# Nanobody mutations at an interface with ureidoglycolate lyase

Target, ureidoglycolate lyase from Gammaproteobacteria: MEGENGAVGLSIFHNLLPTLMPFKIEMLERHPLGSQSFVPLARQKILIVVALPLDQQHPHEQQISAFISNGQQSIIYHQGVWHHPLITLEANSDFLVIDRIGEGQNCDIYMLSQPVLVVEPCV

Starting nanobody, numbered sequentially along the chain: QVQLVESGGGLVQAGGSLRLSCAASGIISRLLYMAWYRQDPGKQRALVARIYRGDVAKYDDSVKGRFTISRDNAKNTVHLQMNSLKPEDTAVYYCNAAYGPNLEEYWGQGTQVTVSS

Modelled complex:
């Protein structure tokens, strides 16, 4: 955890409705002052979207990858990794979120120049 | 889980200004964004401005340079400063909030903005 007065925060994220596919990605975020973890509380699956960096300030819009967790995995975004906010695939999804709390700018948002569509594999 | 209450609408002459406010309550710590939409009679709601966590804003092209969306984190309130108003800005304006794209979103009851010539 970086920055003055940073600490570990714990919170519960609950979502009632599943995300509908195909899913349109319009933005990415990163947390420059700490890592962020998501722990499924009832074996829920997560759609994970990450991007490689283009440079120190920007993600590479042509290097976006999408994955689906198996429901038994926890996800850790390392400090400064460009990713999409939580995407739940199942109704009534609960996740423990572990991330930094404290002062400082800990959320960078990047609006994609063109939306990217994530589609289901093997339909 | 989120309640939104708008205020600040009304009647104003062209060229004037209004400031809309939206107070959020409930489970708000994980909201991805808050936004203002407008609805013209007989049409679907259209995005006017959105502010993401981290204070990044997105605007419809028709309001860029005239409208500013901002957040007061201490009061959990989002504002839309509407300057240089035109008669075509007349609409019902709705506050909106969401935890993420294609996740639950919440709406206020709407506030009327009327811009006279």
């Amino acid at each position: 955890m970086e920055g003055e007065n940073g600490a570990v925060g714990l919170s519960i994220f609950h979502n009632l409705l599943p995300t509908l596919m195909p899913f349109k990605i319009e933005m990415l975020e990163r947390h420059p002052l700490g890592s962020q973890s998501f722990v499924p509380l009832a074996r829920q699956k997560i759609l994970i979207v990450v991007a490689l960096p283009l440079d120190q300030q920007h993600p590479h819009e042509q290097q976006i990858s999408a994955f689906i967790s198996n429901g038994q995995q926890s996800i850790i975004y390392h400090q400064g990794v460009w990713h999409h906010p939580l995407i739940t695939l199942e109704a009534n999804s609960d996740f423990l979120v572990i991330d930094r709390i404290g002062e400082g700018q800990n959320c960078d948002i990047y609006m994609l120049s063109q939306p990217v569509l994530v589609v289901e594999p093997c339909v | 889980q989120v309640q939104l209450v708008e205020s600040g609408g009304g009647l104003v002459q062209a060229g004037g200004s209004l400031r809309l406010s939206c107070a959020a309550s409930g489970i708000i710590s994980r909201l991805l964004y808050m936004a203002w939409y407008r609805q013209d009679p007989g049409k679907q709601r259209a995005l006017v401005a959105r502010i993401y966590r981290g204070d990044v804003a997105k605007y419809d092209d028709s309001v860029k340079g005239r409208f500013t969306i901002s957040r007061d984190n201490a009061k959990n309130t989002v504002h839309l400063q509407m300057n240089s108003l035109k008669p075509e800005d007349t609409a019902v304006y709705y506050c909106n909030a969401a935890y993420g794209p294609n996740l639950e979103e919440y709406w206020g009851q709407g506030t009327q903005v009327t811009v006279s010539s």

Every structure and effect described here is computed by a predictive model, not measured.

## CDR3 and its neighbouring loops

Round 1 pairs Y99S and N102R in CDR3. With both present, the binder's hold on the target is predicted to loosen. In the starting design, binder Tyr99 lies against target Phe13 and binder Asn102 against target Phe23. Serine removes an aromatic surface, and arginine brings a long, charged side chain to a nonpolar neighbour. Either could be costly, but the variant cannot be placed reliably, so its contacts are unknown.

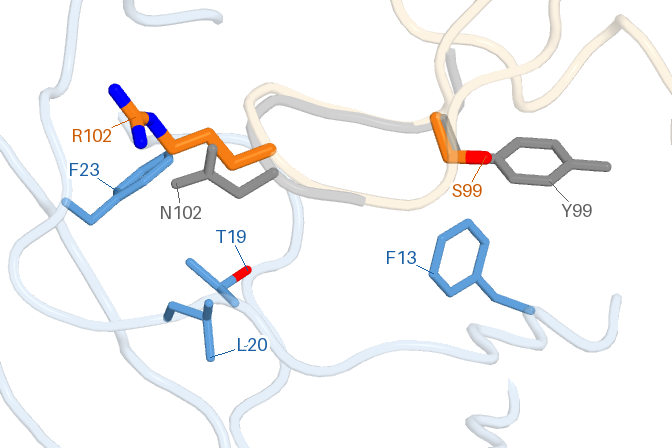
Y99S and N102R near target Phe13, Thr19, Leu20 and Phe23, with old side chains in gray, new ones in orange and target residues in blue. The close-ups each come from a single predicted structure, whose polar contacts are dashed; some don't hold up in repeat predictions, and the text doesn't count them.

Round 2 combines L32K in CDR1 with G54L in CDR2. The modelled interaction loses strength against the starting design. Binder Leu32 rests on target Met27 and Pro85, a nonpolar patch that may accommodate lysine's charge poorly. Binder Gly54 only grazes target Cys107, and leucine there needs far more room. The variant's position is again uncertain, and the two effects cannot be separated.

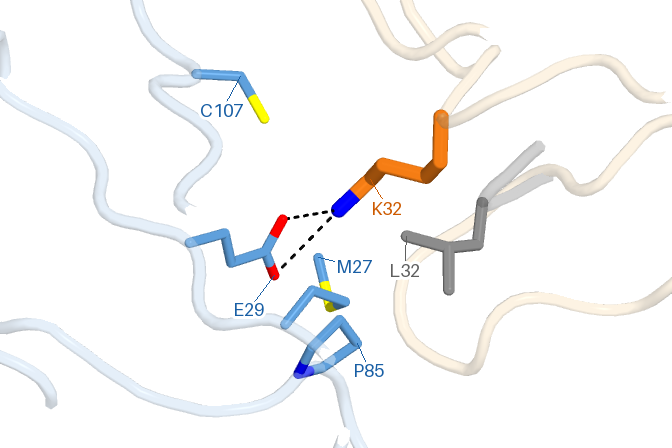
L32K near target Met27, Glu29, Pro85 and Cys107.

Round 3 introduces R53G in CDR2 and N102Y in CDR3, and predicted binding moves sharply downward. Binder Arg53 forms a salt bridge with target Glu29 and leans on target Cys107, and glycine can reproduce neither side-chain contact. Tyrosine also adds a large ring where binder Asn102 meets target Phe23. No dependable arrangement emerges to show which change matters more.

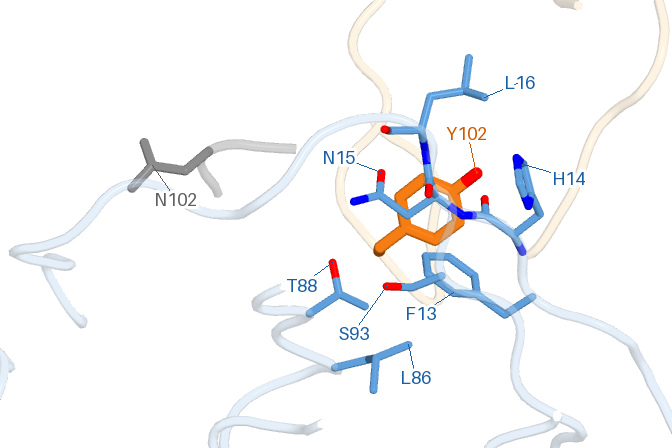
N102Y, with the variant laid onto the earlier design's pose, near target Phe13, Asn15, Leu16 and Leu86.

Round 4 modifies CDR3 through L103P, and computed affinity rises. Binder Leu103 skims several target residues, including Phe13, Leu17 and Leu86, without settling against any. Proline makes firm contact with target Leu17. Nearby, binder Pro101 gains contact with target Thr19 and Ile87, while binder Asn102 leaves target Phe23 and forms a backbone hydrogen bond to Thr19. Proline restricts the backbone, which may hold the loop in a better-fitting shape. L103P is carried forward.

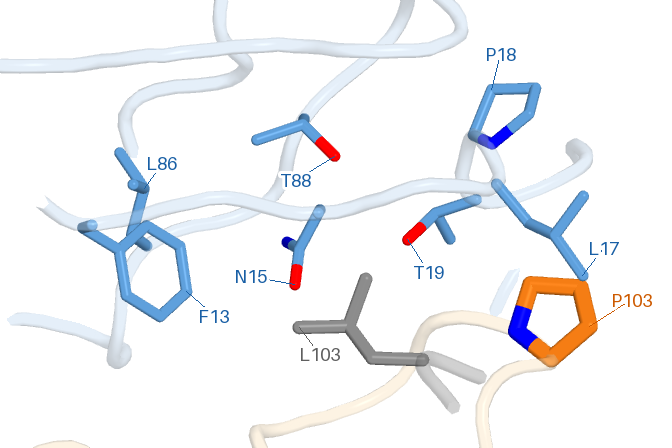
L103P near target Phe13, Asn15, Leu17, Thr19 and Leu86.

## Loops facing Phe13, Phe23 and Cys107 of the target

Round 5 tests R30L in CDR1, and the variant is expected to bind less strongly than the best design so far. Binder Arg30 does two jobs on the target's strands. Its side chain lies against Phe13 and Val97, while its charged tip pairs with Asp99 and hydrogen bonds to Ser11. Leucine retains only Phe13, and CDR3 loses hydrogen bonds to target Thr19 and Leu16. Nonpolar contact alone seems a poor substitute for arginine's reach and charge.

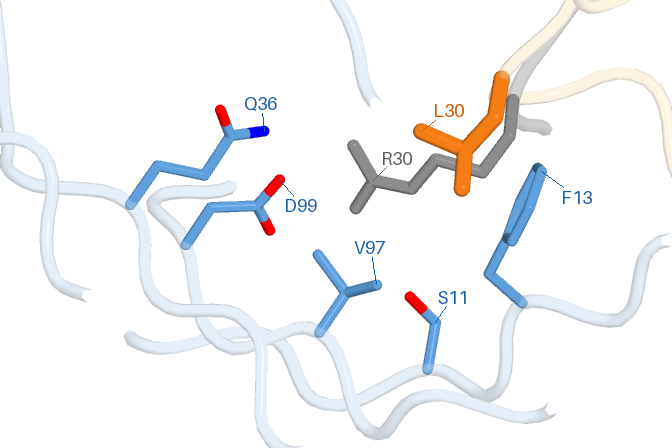
R30L near target Ser11, Phe13, Val97 and Asp99.

In round 6, the G54I variant is predicted to be a weaker binder than the best design so far. Where binder Gly54 hardly reaches target Cys107, isoleucine presses against Cys107, Asp108 and Ile109. In exchange, binder Arg53 loses target Cys107, binder Pro101 loses target Ile87, and binder Glu104 loses its hydrogen bond to the backbone of target Leu16. The branched side chain may gain its local contact by nudging the rest of the binder out of place.

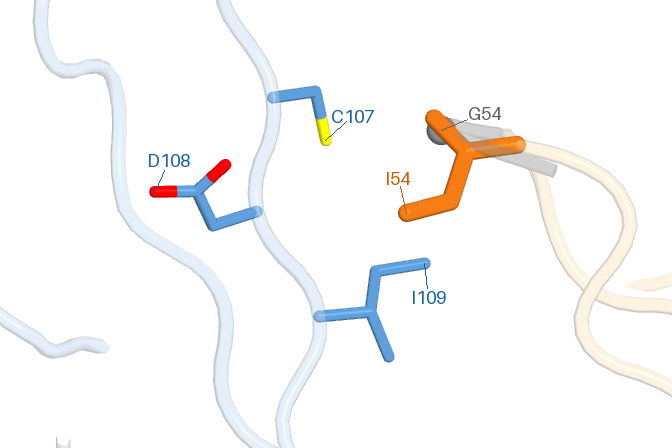
G54I beside target Cys107, Asp108 and Ile109.

Round 7 places P101H in CDR3. With this mutation, the binder's modelled hold stays about the same. Binder Pro101 sits among target Thr19, Phe23, His84 and Ile87. Histidine keeps Phe23 and adds a hydrogen bond to target Asn15, and binder Gln1 comes to touch target Leu16. The other proline contacts disappear, as does the backbone bond from binder Asn102 to target Thr19. Gains and losses appear to cancel, and proline stays.

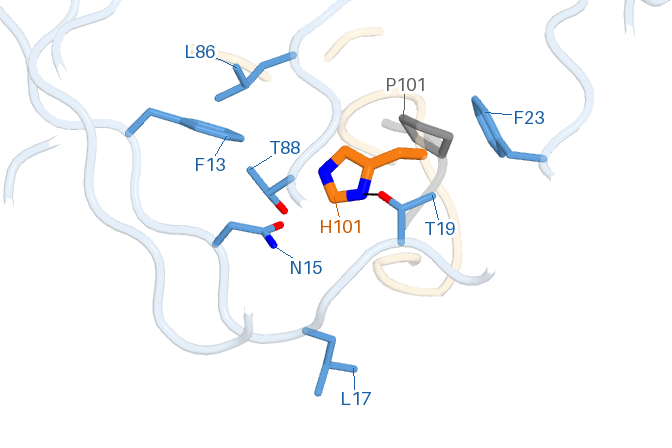
P101H near target Phe13, Asn15, Thr19 and Phe23.

In round 8, the predicted interaction of the R53L variant loses a great deal of strength. Leucine preserves the contact of binder Arg53 with target Cys107 but cannot pair with target Glu29. In CDR1, binder Arg30 also lets go of target Ser11, Phe13 and Val97. The missing salt bridge may therefore matter both for its own attraction and for how it seats the binder.

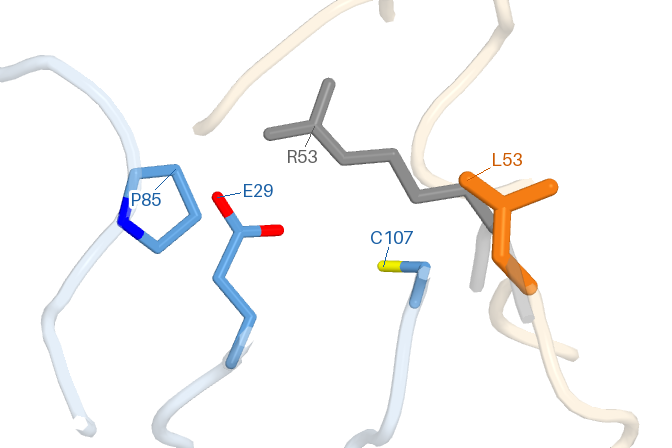
R53L near target Glu29, Pro85 and Cys107.

Round 9 joins R30A and P101L, and computed binding shifts downward. Alanine keeps no lasting target contact, giving up everything binder Arg30 supplies. Leucine at binder position 101 retains target Phe23, His84 and Ile87 but not Thr19. Binder Glu104 also detaches from target Leu16, and binder Asn102 loses its backbone bond to Thr19. Round 5 makes the loss of arginine a plausible cause, although P101L is not tested alone.

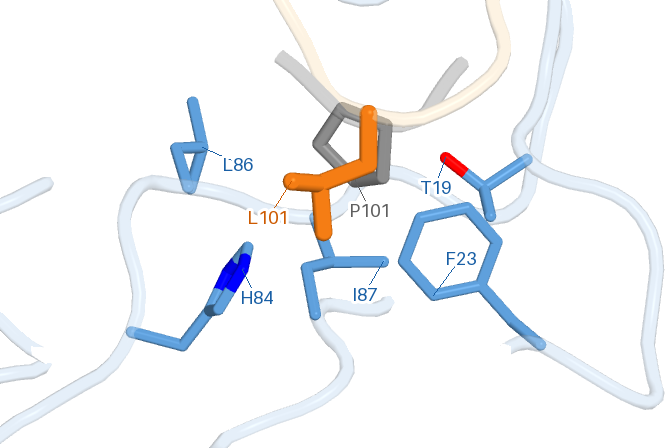
P101L near target Thr19, Phe23, His84 and Ile87.

Round 10 alters CDR1 through R30Y, and predicted affinity falls steeply. A tyrosine ring could in principle suit target Phe13 and Val97, but it is less flexible than arginine and offers no positive charge to target Asp99. The variant has no trustworthy placement, so this explanation is tentative. It does agree with the other replacements of binder Arg30, which all remove that charge.

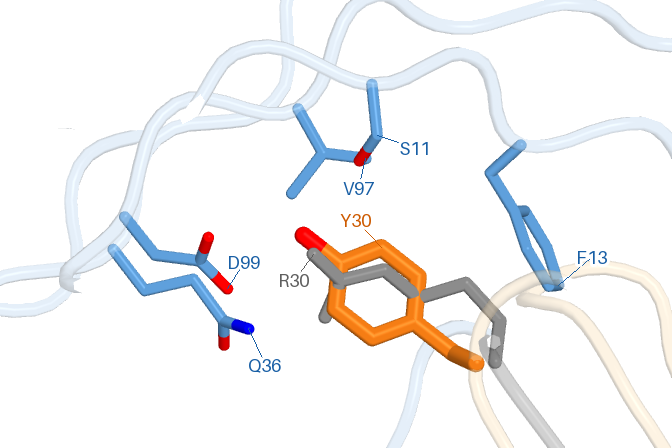
R30Y, with the variant laid onto the earlier design's pose, near target Ser11, Phe13, Val97 and Asp99.

## CDR2 and the surrounding contacts

Round 11 combines V56I in CDR2 with Y99E in CDR3, and the variant is expected to bind less strongly. Isoleucine meets the same target residues as binder Val56, namely Ile109 and Met111. Glutamate only brushes target Phe13 and His14, whereas binder Tyr99 rests against Phe13, and binder Arg30 loses Phe13 as well. Reduced cover of that ring is a possible cause, but the pairing leaves either mutation open to blame.

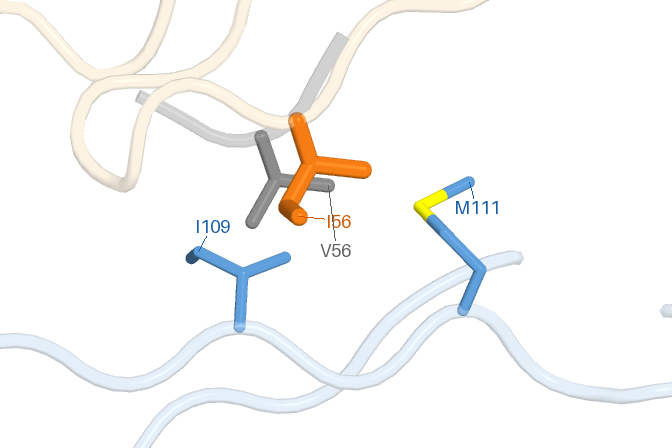
V56I beside target Ile109 and Met111.

In round 12, the E104I variant and the best design so far are predicted to bind about equally. Binder Glu104, in CDR3, lies along target Leu16 and Leu17 and hydrogen bonds to the Leu16 backbone. Isoleucine suits both leucines but cannot make that bond. Binder Pro101 trades its nonpolar contact with target Thr19 for a backbone hydrogen bond, while CDR1 loses touch with target Phe13 and Met27. Position 104 appears not to require a charge, though glutamate is retained.

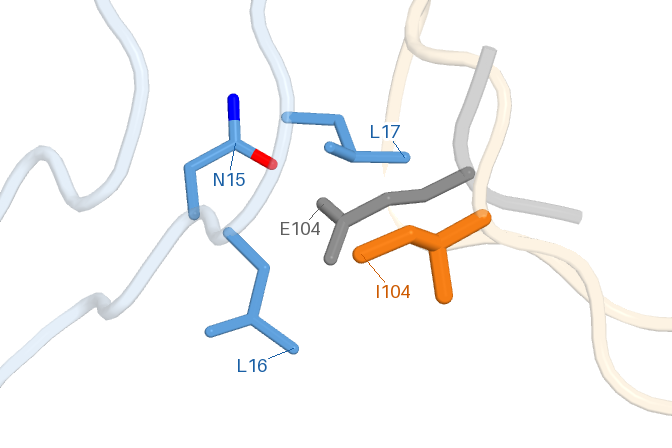
E104I near target Asn15, Leu16 and Leu17.

Round 13 brings together L32V in CDR1 and Y52L in CDR2. With both in place, the predicted hold loosens greatly. Binder Leu32 covers target Met27 and Pro85, and binder Tyr52 spans target Met27, Ile109 and Met111. Both replacements are nonpolar but smaller, so they may leave gaps around the shared Met27. The model cannot settle on a placement, which leaves the cause unresolved.

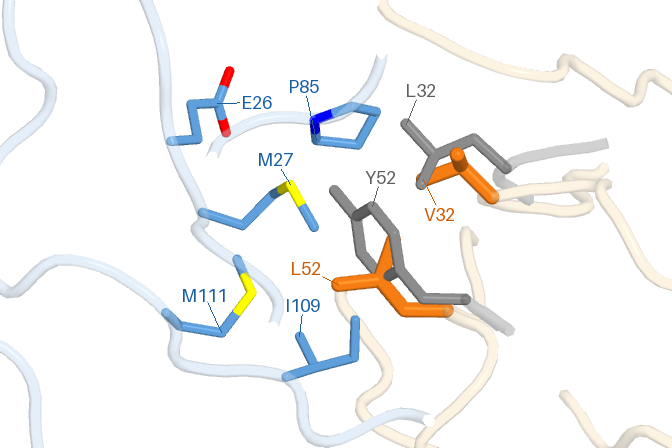
L32V and Y52L near target Met27, Pro85, Ile109 and Met111.

In round 14, the modelled interaction of the G54A variant keeps roughly the strength of the best design so far. Like glycine, alanine makes only glancing contact, here with target Cys107 and Ile109. Elsewhere, gains such as a salt bridge from binder Arg50 to target Glu26 accompany lost contacts with target Val97, His84 and Thr19. Set beside round 6, this suggests room for a methyl group but not for a bulky branch. Glycine stays.

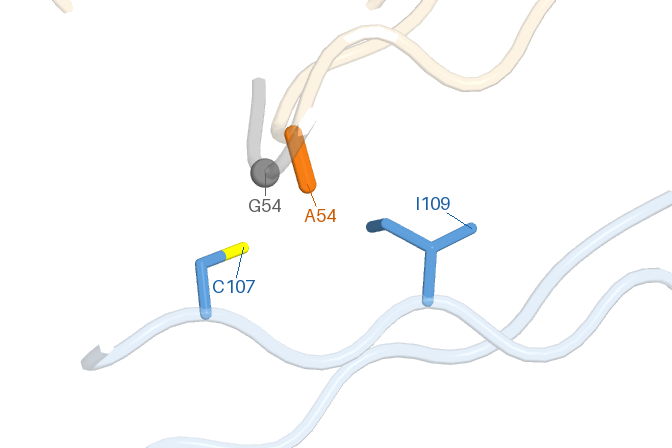
G54A near target Cys107 and Ile109.

Round 15 tests R53S, and predicted binding moves downward. Serine cannot replace the salt bridge from binder Arg53 to target Glu29, and it scarcely reaches target Cys107 and Ile109. Contacts with target Phe13, Met27 and Thr19 also lapse across CDR1 and CDR3. Every replacement at position 53 removes the positive charge, a likely common cause. The contacts do not clearly explain why serine costs less than leucine.

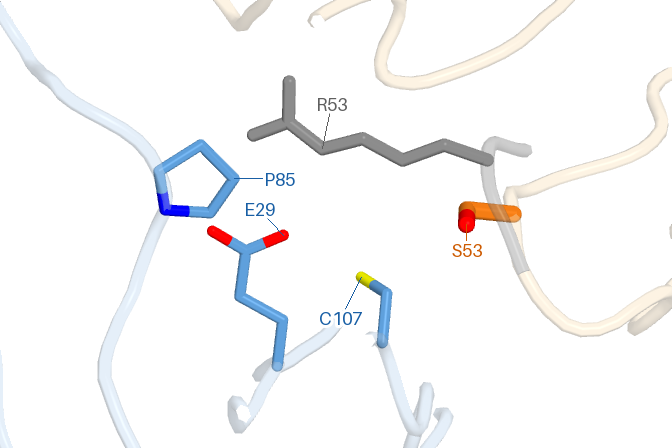
R53S near target Glu29, Pro85 and Cys107.

## The CDR3 loop

Round 16 changes CDR3 through N102T and P103Y, and computed affinity rises. Beforehand, binder Asn102 hydrogen bonds with target Asn15, Leu17 and Thr19, and binder Pro103 touches target Leu17. The binder now shifts on the target. Thr102 keeps the bond to Asn15 and nestles against target Phe38, Leu86 and Phe95, a setting suited to a side chain with both a hydroxyl and a methyl group. Tyr103 lies against target Phe23, His84 and Pro85, while its backbone bonds to target Asn15 and to the backbone of Leu86.

In the shifted arrangement, binder Arg50 pairs with target Glu26, binder Arg53 reaches target Ile109, and binder Pro101 meets target Phe13. Binder Arg30 gives up target Ser11 and Val97, and binder Leu32 leaves target Met27. The closer CDR3 fit probably outweighs these losses, though neither mutation can be credited alone. Both are carried forward, with tyrosine replacing the proline from round 4.

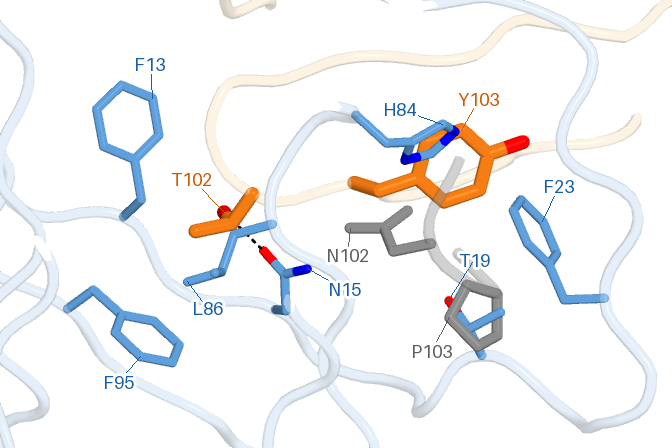
N102T and P103Y, with the old binder laid onto the new pose, near target Asn15, Phe23, His84, Leu86 and Phe95.

Round 17 introduces Y99N, and the variant is expected to bind more strongly than the best design so far. By this point binder Tyr99 has no stable target contact, and asparagine only grazes target Phe13. Binder Leu32 regains target Met27, while binder Arg53 loses target Ile109 and binder Tyr103 loses target Pro85. These exchanges do not clearly explain the gain, though removing an idle ring may help the loop settle. The earlier serine and glutamate variants carry second mutations and precede the shift, so they are not direct comparisons. Y99N is kept.

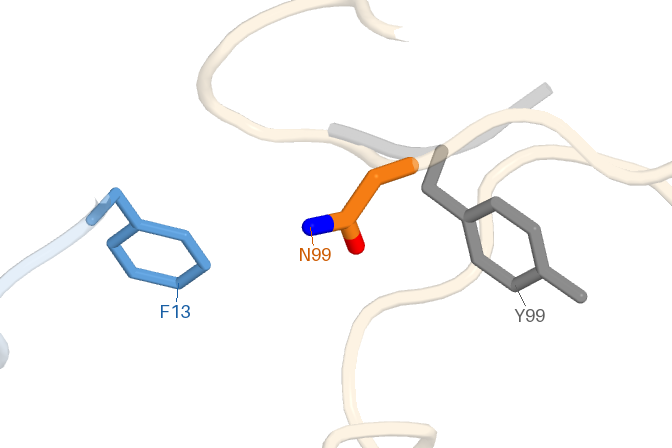
Y99N near target Phe13.

## What the target wants from a binder

The best design overall carries Y99N, N102T and P103Y, the last of which amounts to L103Y relative to the start. It is predicted to bind far better than the starting nanobody, with moderate confidence in the modelled interface.

Final design: QVQLVESGGGLVQAGGSLRLSCAASGIISRLLYMAWYRQDPGKQRALVARIYRGDVAKYDDSVKGRFTISRDNAKNTVHLQMNSLKPEDTAVYYCNAANGPTYEEYWGQGTQVTVSS

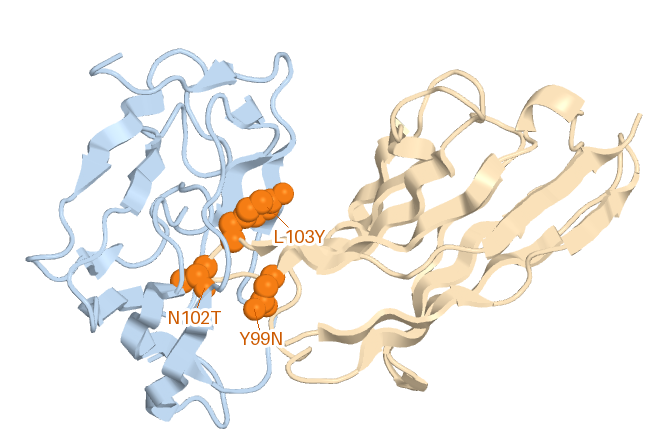
The whole final complex, with the target in pale blue, the binder in pale orange and side chains that differ from the start as orange spheres.

The predictions favor a CDR3 that combines nonpolar fit with backbone hydrogen bonds. Binder Pro101 covers target Phe13, Phe38 and Val97, the small, partly polar Thr102 fits against Phe38, Leu86 and Phe95, and the aromatic Tyr103 meets Phe23 and His84. Hydrogen bonds to target Asn15 and the Leu86 backbone secure this stretch. Binder Glu104 lies along target Leu16 and Leu17, where isoleucine is also tolerated before the shift. After the shift, asparagine is preferred to tyrosine at binder position 99.

Outside CDR3, the predictions favor positive charges opposite the target's acidic residues, with binder Arg30 at Asp99 and binder Arg50 and Lys58 at Glu26. Arginine is also preferred at binder position 53, although that evidence predates the shift and its bridge to target Glu29 is not among the final contacts. Binder Leu32, Tyr52 and Val56 supply nonpolar cover for target Met27, Ile109 and Met111.

The predictions disfavor uncharged replacements for binder Arg30 or Arg53, shrinking binder positions 32 and 52 together, and a bulky branch at binder position 54, where glycine or alanine fits.